Biochemist: The target is a DUF1269 domain-containing family protein: MSPFTYGPVELHLVGFGTGDPDPQAVGALRELVDSSLLRLLDLVVVSRSESGELTTQEPGEGPQDWGLGDLEPAETGLTGDEDIEELAASLEPGTSGLVVAFELVYARTLAQRLAAAGGSVLRTERIPAPVVNELLDAAAKE

The starting design is a 78-residue minibinder: GLREIVEFMAEFLRSAAPLVDHHPAPLVLIVLQDIRDLVAEAYEQAPGRASEETRRAAERLIAEYDYYIARLEAILRQ

Predicted complex (target, then binder):
């Protein structure tokens, strides 16, 4: 089942090496969220030690905040350890990255507008996202 | 219809286009590319329902997205 009841969700790892995240990237994220193009669901800082150990922290919890304190993820903790580990597999030892989970608000809105404009969607096949997510979750379990 | 989609996505461009210069970042490129592709798909799927005026507006909008995408790609290459 899709773990979300929203429109499409993407999970990205943005590596920033040994320094701080690029202020342009942080600024872009903030503006995209403020303009309602994206909806921020979860935000996790991941670090891989020189020995390969992975640690995670939420913005504002550690000694460094990277200027992310203004952002309020709507579903903090949504990104599971398994997903973080898979994304962070590409993170080099001694470097850090930002795992960002966001909803594509523009895609949800466009899908809604296309459905309205088409007017021919069969009722039984046009199931609200929350119901689809529940059905897929039930079908995936044994 | 297509007219509403064009108007809606034009508003998204007005929100995202300033970021090309103000906060050039790969995330902005990803968003611009994704929205551009969605508009293009809507344009192709609505040939019998759209006026010629609306089709031309859609084409202009796609071109505007392509312009900002190319500009951002050039900035990020530096």
């Amino acid at each position: 089942m899709s773990p979300f009841t929203y429109g499409p969700v993407e999970l990205h790892l943005v590596g920033f090496g040994t320094g701080d995240p690029d202020p342009q990237a942080v600024g872009a994220l903030r503006e995209l969220v403020d303009s309602s193009l994206l909806r921020l669901l979860d935000l996790v800082v991941v670090s891989r030690s020189e020995s390969g150990e992975l640690t995670t922290q939420e913005p504002g919890e550690g000694p460094q905040d990277w200027g992310l304190g203004d952002l309020e993820p709507a579903e903090t903790g949504l990104t599971g350890d398994e997903d973080i580990e898979e994304l962070a597999a590409s993170l080099e030892p001694g470097t850090s990255g930002l795992v960002v989970a966001f909803e594509l608000v523009y895609a949800r809105t466009l899908a809604q507008r296309l459905a309205a404009a088409g007017g021919s969607v069969l009722r039984t096949e046009r199931i609200p996202a929350p119901v689809v997510n529940e059905l897929l979750d039930a079908a995936a379990k044994e | 219809g297509l007219r509403e989609i064009v108007e809606f996505m034009a508003e998204f461009l007005r929100s995202a286009a300033p970021l090309v210069d103000h906060h050039p970042a790969p995330l902005v490129l990803i968003v611009l590319q994704d929205i551009r592709d969605l508009v293009a798909e809507a344009y192709e799927q609505a040939p019998g329902r759209a006026s010629e005026e609306t089709r031309r507006a859609a084409e202009r909008l796609i071109a505007e997205y392509d312009y900002y995408i190319a500009r951002l790609e050039a900035i990020l290459r530096q």

How does it sit?

Structural biologist: Every structure and binding effect here is predicted, not measured. On the binder's first helix, I5, F8, M9 and F12 cover target L37 and the helical stretch from Y106 to L114, while binder L19 meets target E31 and L32. The following loop rests against target Q24 to A28. On the second helix, L27 and V31 meet a hydrophobic patch around target L32, and binder D34, I35 and L38 gather around target Y106.

Biochemist: For binding to the target, is the P24K mutant an upgrade or a downgrade?

Structural biologist: A large predicted downgrade. The loop proline lies against target Q24, and with lysine no reliable binding arrangement emerges. Proline's rigidity may help shape this loop.

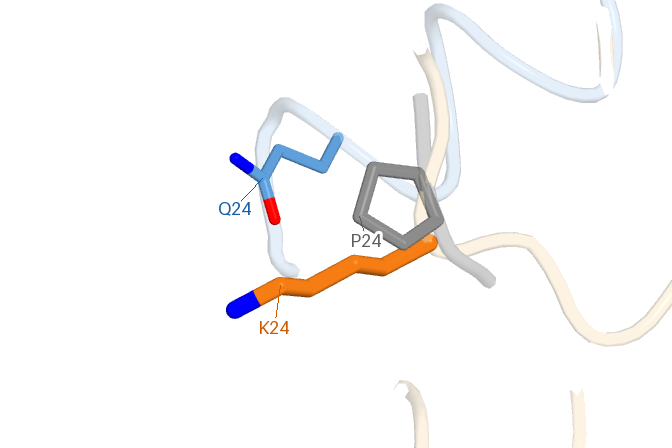
P24K beside target Q24, with the old side chain gray, the new one orange and target residues blue. The close-ups each come from a single predicted structure, whose polar contacts are dashed; the description keeps to bonds found in a majority of the models.

Biochemist: Quick sanity check on H22E+H23F+I35M: gain, loss, or wash?

Structural biologist: A heavy predicted loss. Binder H22 only grazes target Q24, H23 hydrogen-bonds to it, and I35 touches target Y106. The mutant cannot be placed confidently. Phenylalanine cannot make that bond, though any of the changes could contribute.

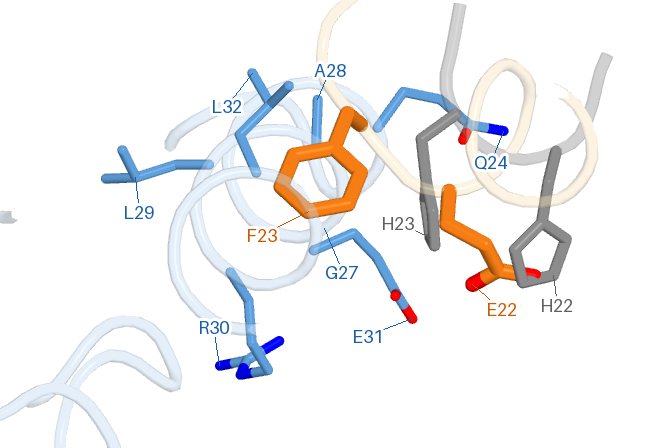
H23F and H22E overlaid on the earlier pose, near target Q24, G27 and A28.

Biochemist: Does H23L still hold onto the target as well as before?

Structural biologist: No, it is predicted to hold on far less well, with no clear pose. The histidine bonds to target Q24 and lies over G27 and A28. Leucine offers only hydrophobic contact, suggesting that the polar ring matters.

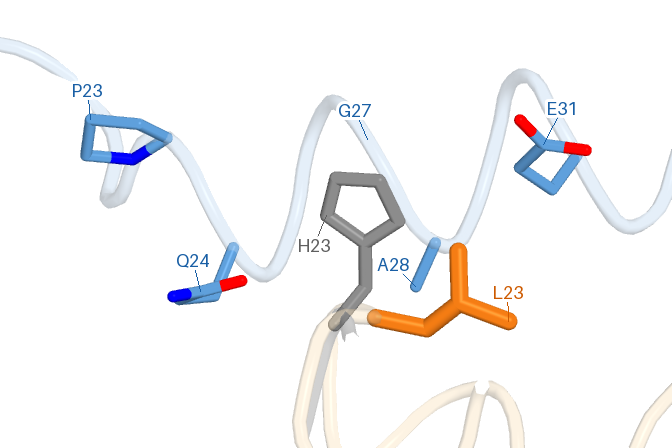
H23L overlaid on the earlier pose, near target Q24, G27 and A28.

Biochemist: Is F12N+S15K+H23Y an upgrade or a downgrade?

Structural biologist: A steep computed downgrade. Originally, binder F12 covers target L37 and Y106, S15 brushes target S35, and H23 bonds to target Q24. The mutant has no dependable pose, and the three effects cannot be separated.

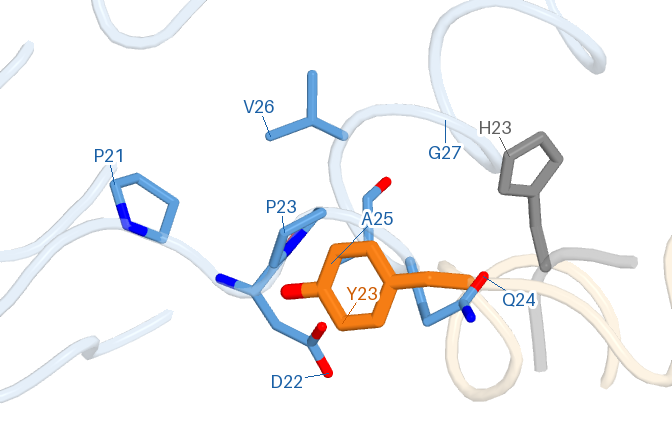
H23Y overlaid on the earlier pose, near target P23, Q24 and G27.

Biochemist: E4H+M9L+L27F: gain, loss, or wash?

Structural biologist: A large predicted loss, leaving the placement uncertain. Binder E4 has no steady partner, M9 touches target L110, and L27 nestles among target L29, L32, L38 and F102. Phenylalanine may be too bulky there, but it is not tested alone.

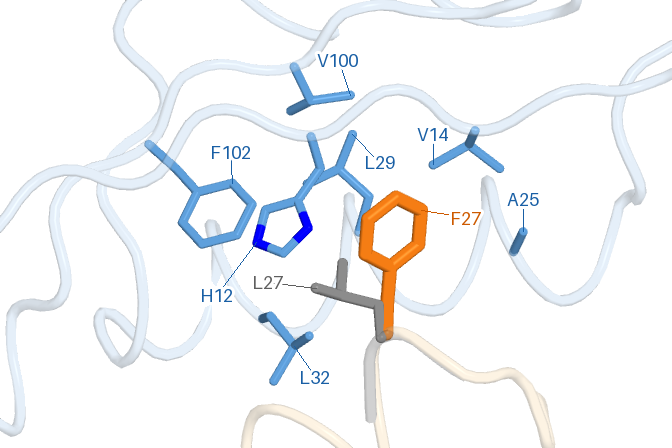
L27F overlaid on the earlier pose, near target L29, L32 and F102.

Biochemist: Does I5Y+F8W+A25L hold on as well as before?

Structural biologist: No, far less well in the prediction. Binder I5 meets target L110 and L114, F8 meets target T109 and R113, and A25 faces the target's own A25. All three side chains grow, so crowding might explain the lack of a convincing pose.

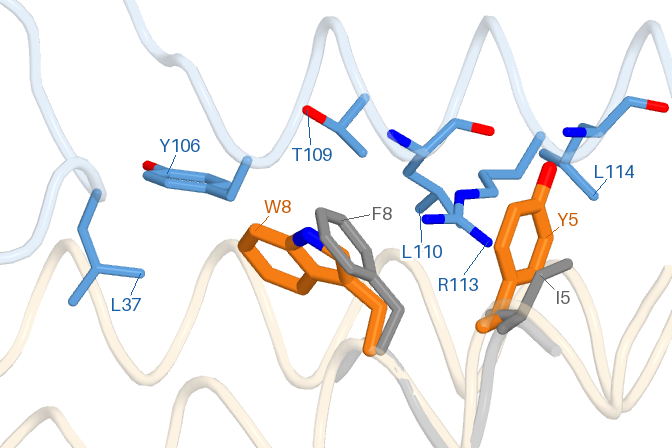
F8W and I5Y overlaid on the earlier pose, near target T109, L110, R113 and L114.

Biochemist: Is E4Q+P24S+L38V an upgrade or a downgrade?

Structural biologist: A large modelled downgrade, with no settled pose. Binder L38 reaches target Y106, A107 and L110, where valine may fall short. However, the loop proline is also gone, which could be enough by itself.

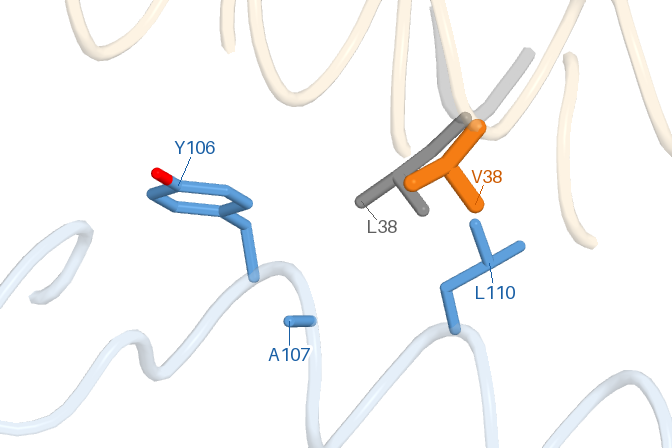
L38V overlaid on the earlier pose, near target Y106, A107 and L110.

Biochemist: Quick check on P24N+A25V+L27Y: gain, loss, or wash?

Structural biologist: A severe predicted loss. This alters two loop residues touching target Q24 and A25, and puts a large, polar-tipped ring where leucine meets the hydrophobic patch. Either could hurt, and there is no trustworthy pose to distinguish them.

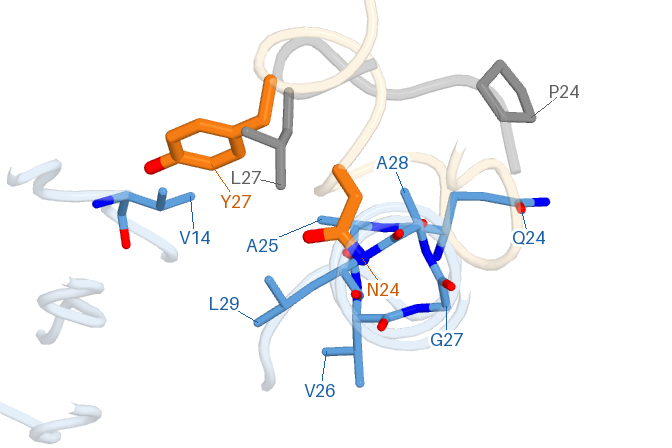
L27Y and P24N overlaid on the earlier pose, near target Q24, A25 and L29.

Biochemist: Does H23Y+I35M+E64S still hold on as well?

Structural biologist: No, its predicted hold is much weaker and its position unresolved. Binder E64, on the third helix, has no steady target contact, while I35 touches target Y106. Losing H23 is the likeliest cause, given H23L.

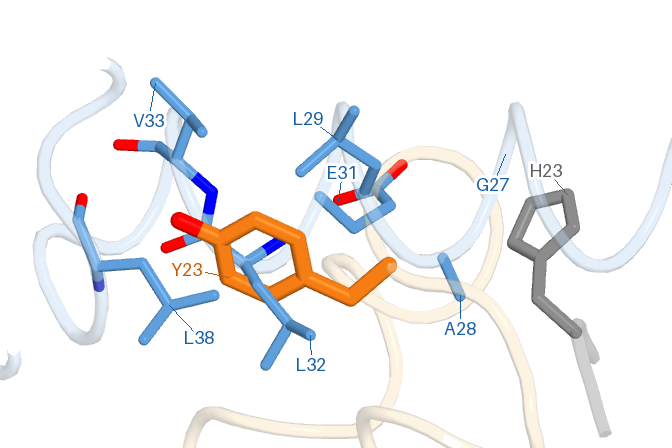
H23Y overlaid on the earlier pose, near target G27, A28 and E31.

Biochemist: Is D34A an upgrade or a downgrade?

Structural biologist: A large predicted downgrade, so the start remains the running best. This second-helix aspartate touches and hydrogen-bonds to target Y106. Alanine cannot form that bond and yields no reliable pose, suggesting that D34 is a polar anchor.

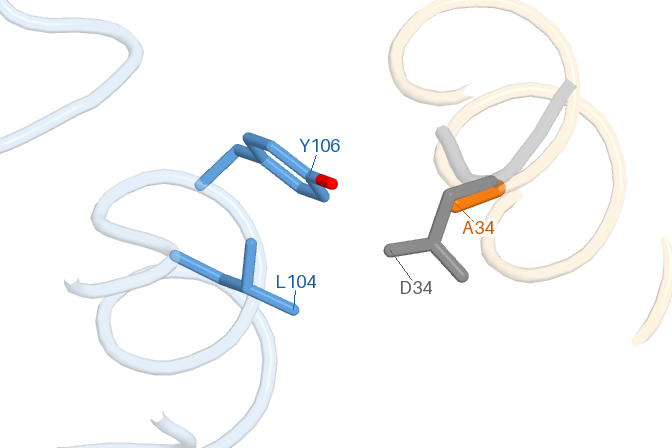
D34A overlaid on the earlier pose, near target L104 and Y106.

Biochemist: S15K+I35M+A46L: gain, loss, or wash?

Structural biologist: A large predicted gain, and the new running best. Where serine only skimmed the surface, the longer K15 lies against target S35 and hydrogen-bonds to its backbone. M35 keeps the contact with target Y106, and loop residue L46 newly reaches target L114. Binder Q45 also bonds to the backbone of target S120, while binder M9, A25 and L27 lose some packing. No single change can take the credit.

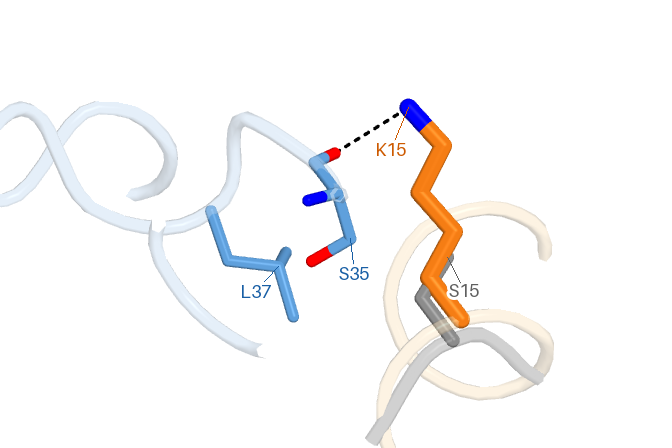
S15K beside target S35 and L37.

Biochemist: On that background, does L19K+L27K+E41Y hold on as well as before?

Structural biologist: No, it is computed to hold far less well, without a credible pose. Binder L19 and L27 both lean on target L32, and E41 now touches target L122. Burying charged lysines against the hydrophobic patch is probably costly, though tyrosine may contribute.

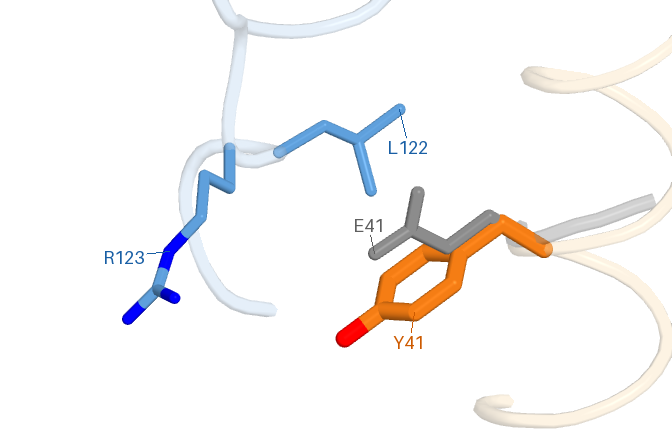
E41Y overlaid on the earlier pose, near target L122 and R123.

Biochemist: Is I30F an upgrade or a downgrade?

Structural biologist: A predicted upgrade, and it is carried forward. On the second helix, isoleucine hardly reaches target H12, whereas phenylalanine rests against target strand residues E10, H12 and F102. The broad ring probably fills unused space. Binder L27 and V31 also pick up target L38, although the contacts of binder F8 with target T109 and binder Q45 with target S120 disappear.

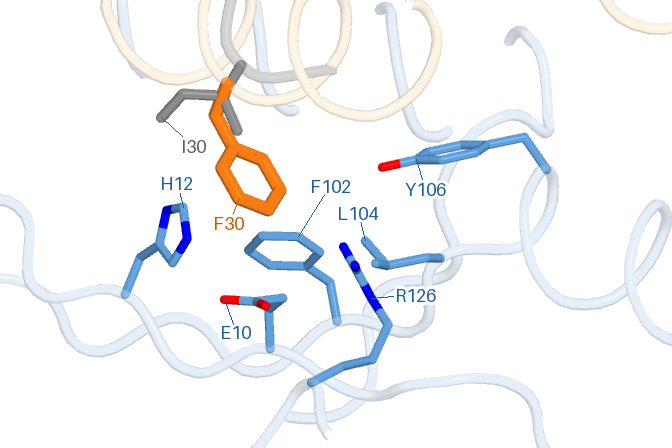
I30F beside target E10, H12 and F102.

Biochemist: Quick check on F12N+E41D+Q45N: gain, loss, or wash?

Structural biologist: A predicted gain, making this the running best. Binder N12 keeps target L37 but gives up Y106 and T109, which binder F8 takes over. Positions 41 and 45 previously grazed target L122. Now D41 sits near the like-charged target E142, and N45 has no steady partner. A salt bridge from binder E4 to target R113 also goes. These contacts do not readily explain the gain.

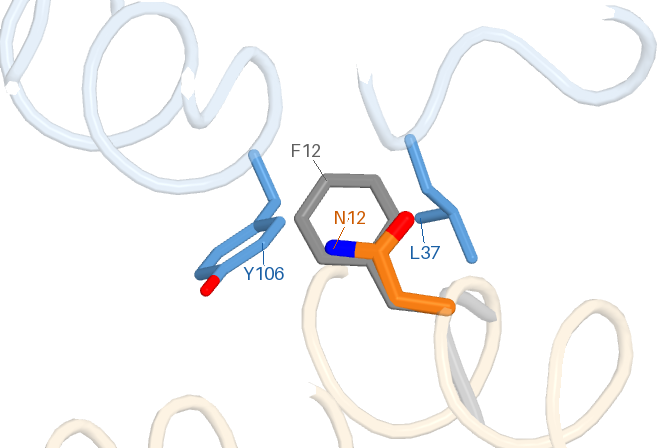
F12N near target L37 and Y106, with the old binder overlaid on the new pose.

Biochemist: Does I5F+H23Y+D34F still hold on as well?

Structural biologist: No, predicted binding falls sharply and no clear pose remains. It enlarges the side chain against target L110 and L114 and replaces the hydrogen-bond partners of target Q24 and Y106. H23L and D34A suggest that either replacement could suffice.

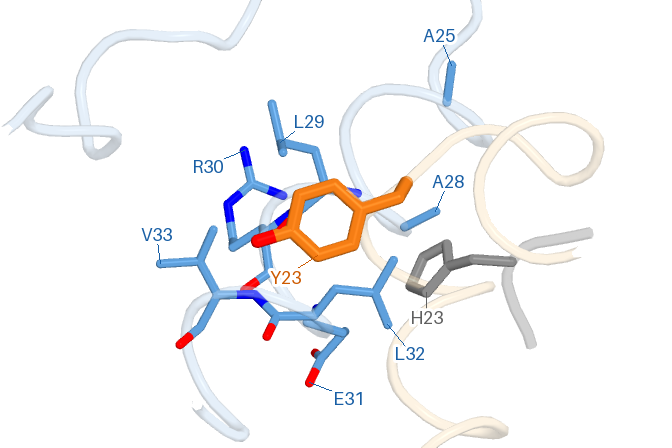
H23Y overlaid on the earlier pose, near target A28, E31 and L32.

Biochemist: Is D41E an upgrade or a downgrade?

Structural biologist: Neither; a predicted sideways move, so D41 stays. Glutamate at this second-helix position avoids the close approach to target E142 but makes no steady contact. That repulsion apparently costs little.

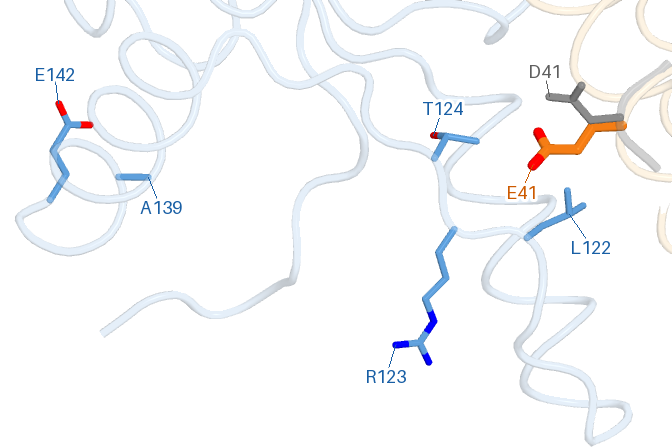
D41E near target L122, R123 and E142.

Biochemist: L46V: gain, loss, or wash?

Structural biologist: A computed wash, so L46 stays. In the running best, this loop leucine no longer has a steady target contact. Valine touches target L122, and binder D34 gains a salt bridge to target R123, but the added contacts bring no evident benefit.

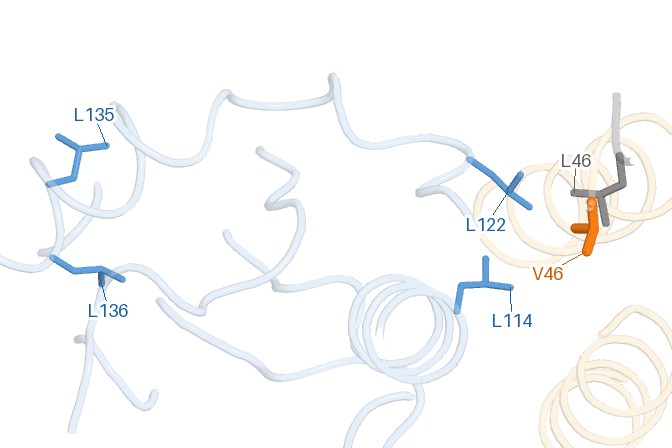
L46V near target L114 and L122.

Biochemist: Which design is best overall?

Structural biologist: The one carrying F12N+S15K+I30F+I35M+E41D+Q45N+A46L, which is predicted to bind far better than the start and has a confidently modelled interface: GLREIVEFMAENLRKAAPLVDHHPAPLVLFVLQDMRDLVADAYENLPGRASEETRRAAERLIAEYDYYIARLEAILRQ

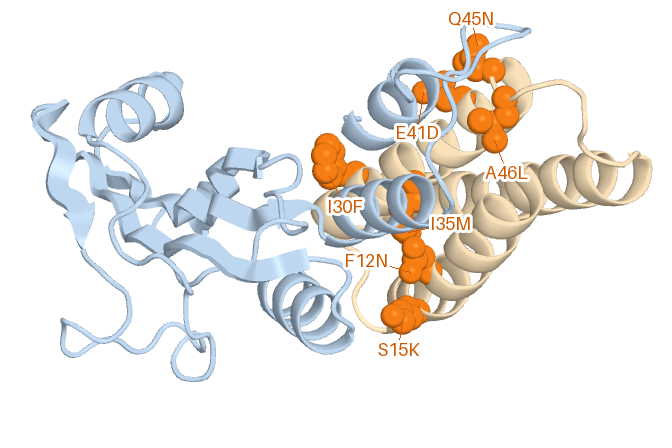
The final complex, with the target pale blue, the binder pale orange and side chains that differ from the start as orange spheres.

Biochemist: What does this target want from a binder?

Structural biologist: The predictions favor a fitted hydrophobic surface with polar anchors. Binder I5, F8 and L38 cover the target helix around L110, and M35 lies against target Y106. Binder L19, L27 and V31 supply aliphatic side chains around target L32, while an aromatic ring at binder position 30 reaches the target's strands. The anchors are binder H23, bonded to target Q24, and binder D34, bonded to target Y106, and the loop favors proline at 24. Binder K15 adds a bond to the backbone of target S35, though its benefit is never isolated. Binder positions 41 and 46 tolerate conservative swaps, and 12 need not be aromatic.

The predictions argue most directly against replacing binder H23, P24 or D34. Less certainly, since the evidence comes from combined changes, they disfavor lysine at 19 or 27, rings at 27, and extra bulk at 5, 8 and 25.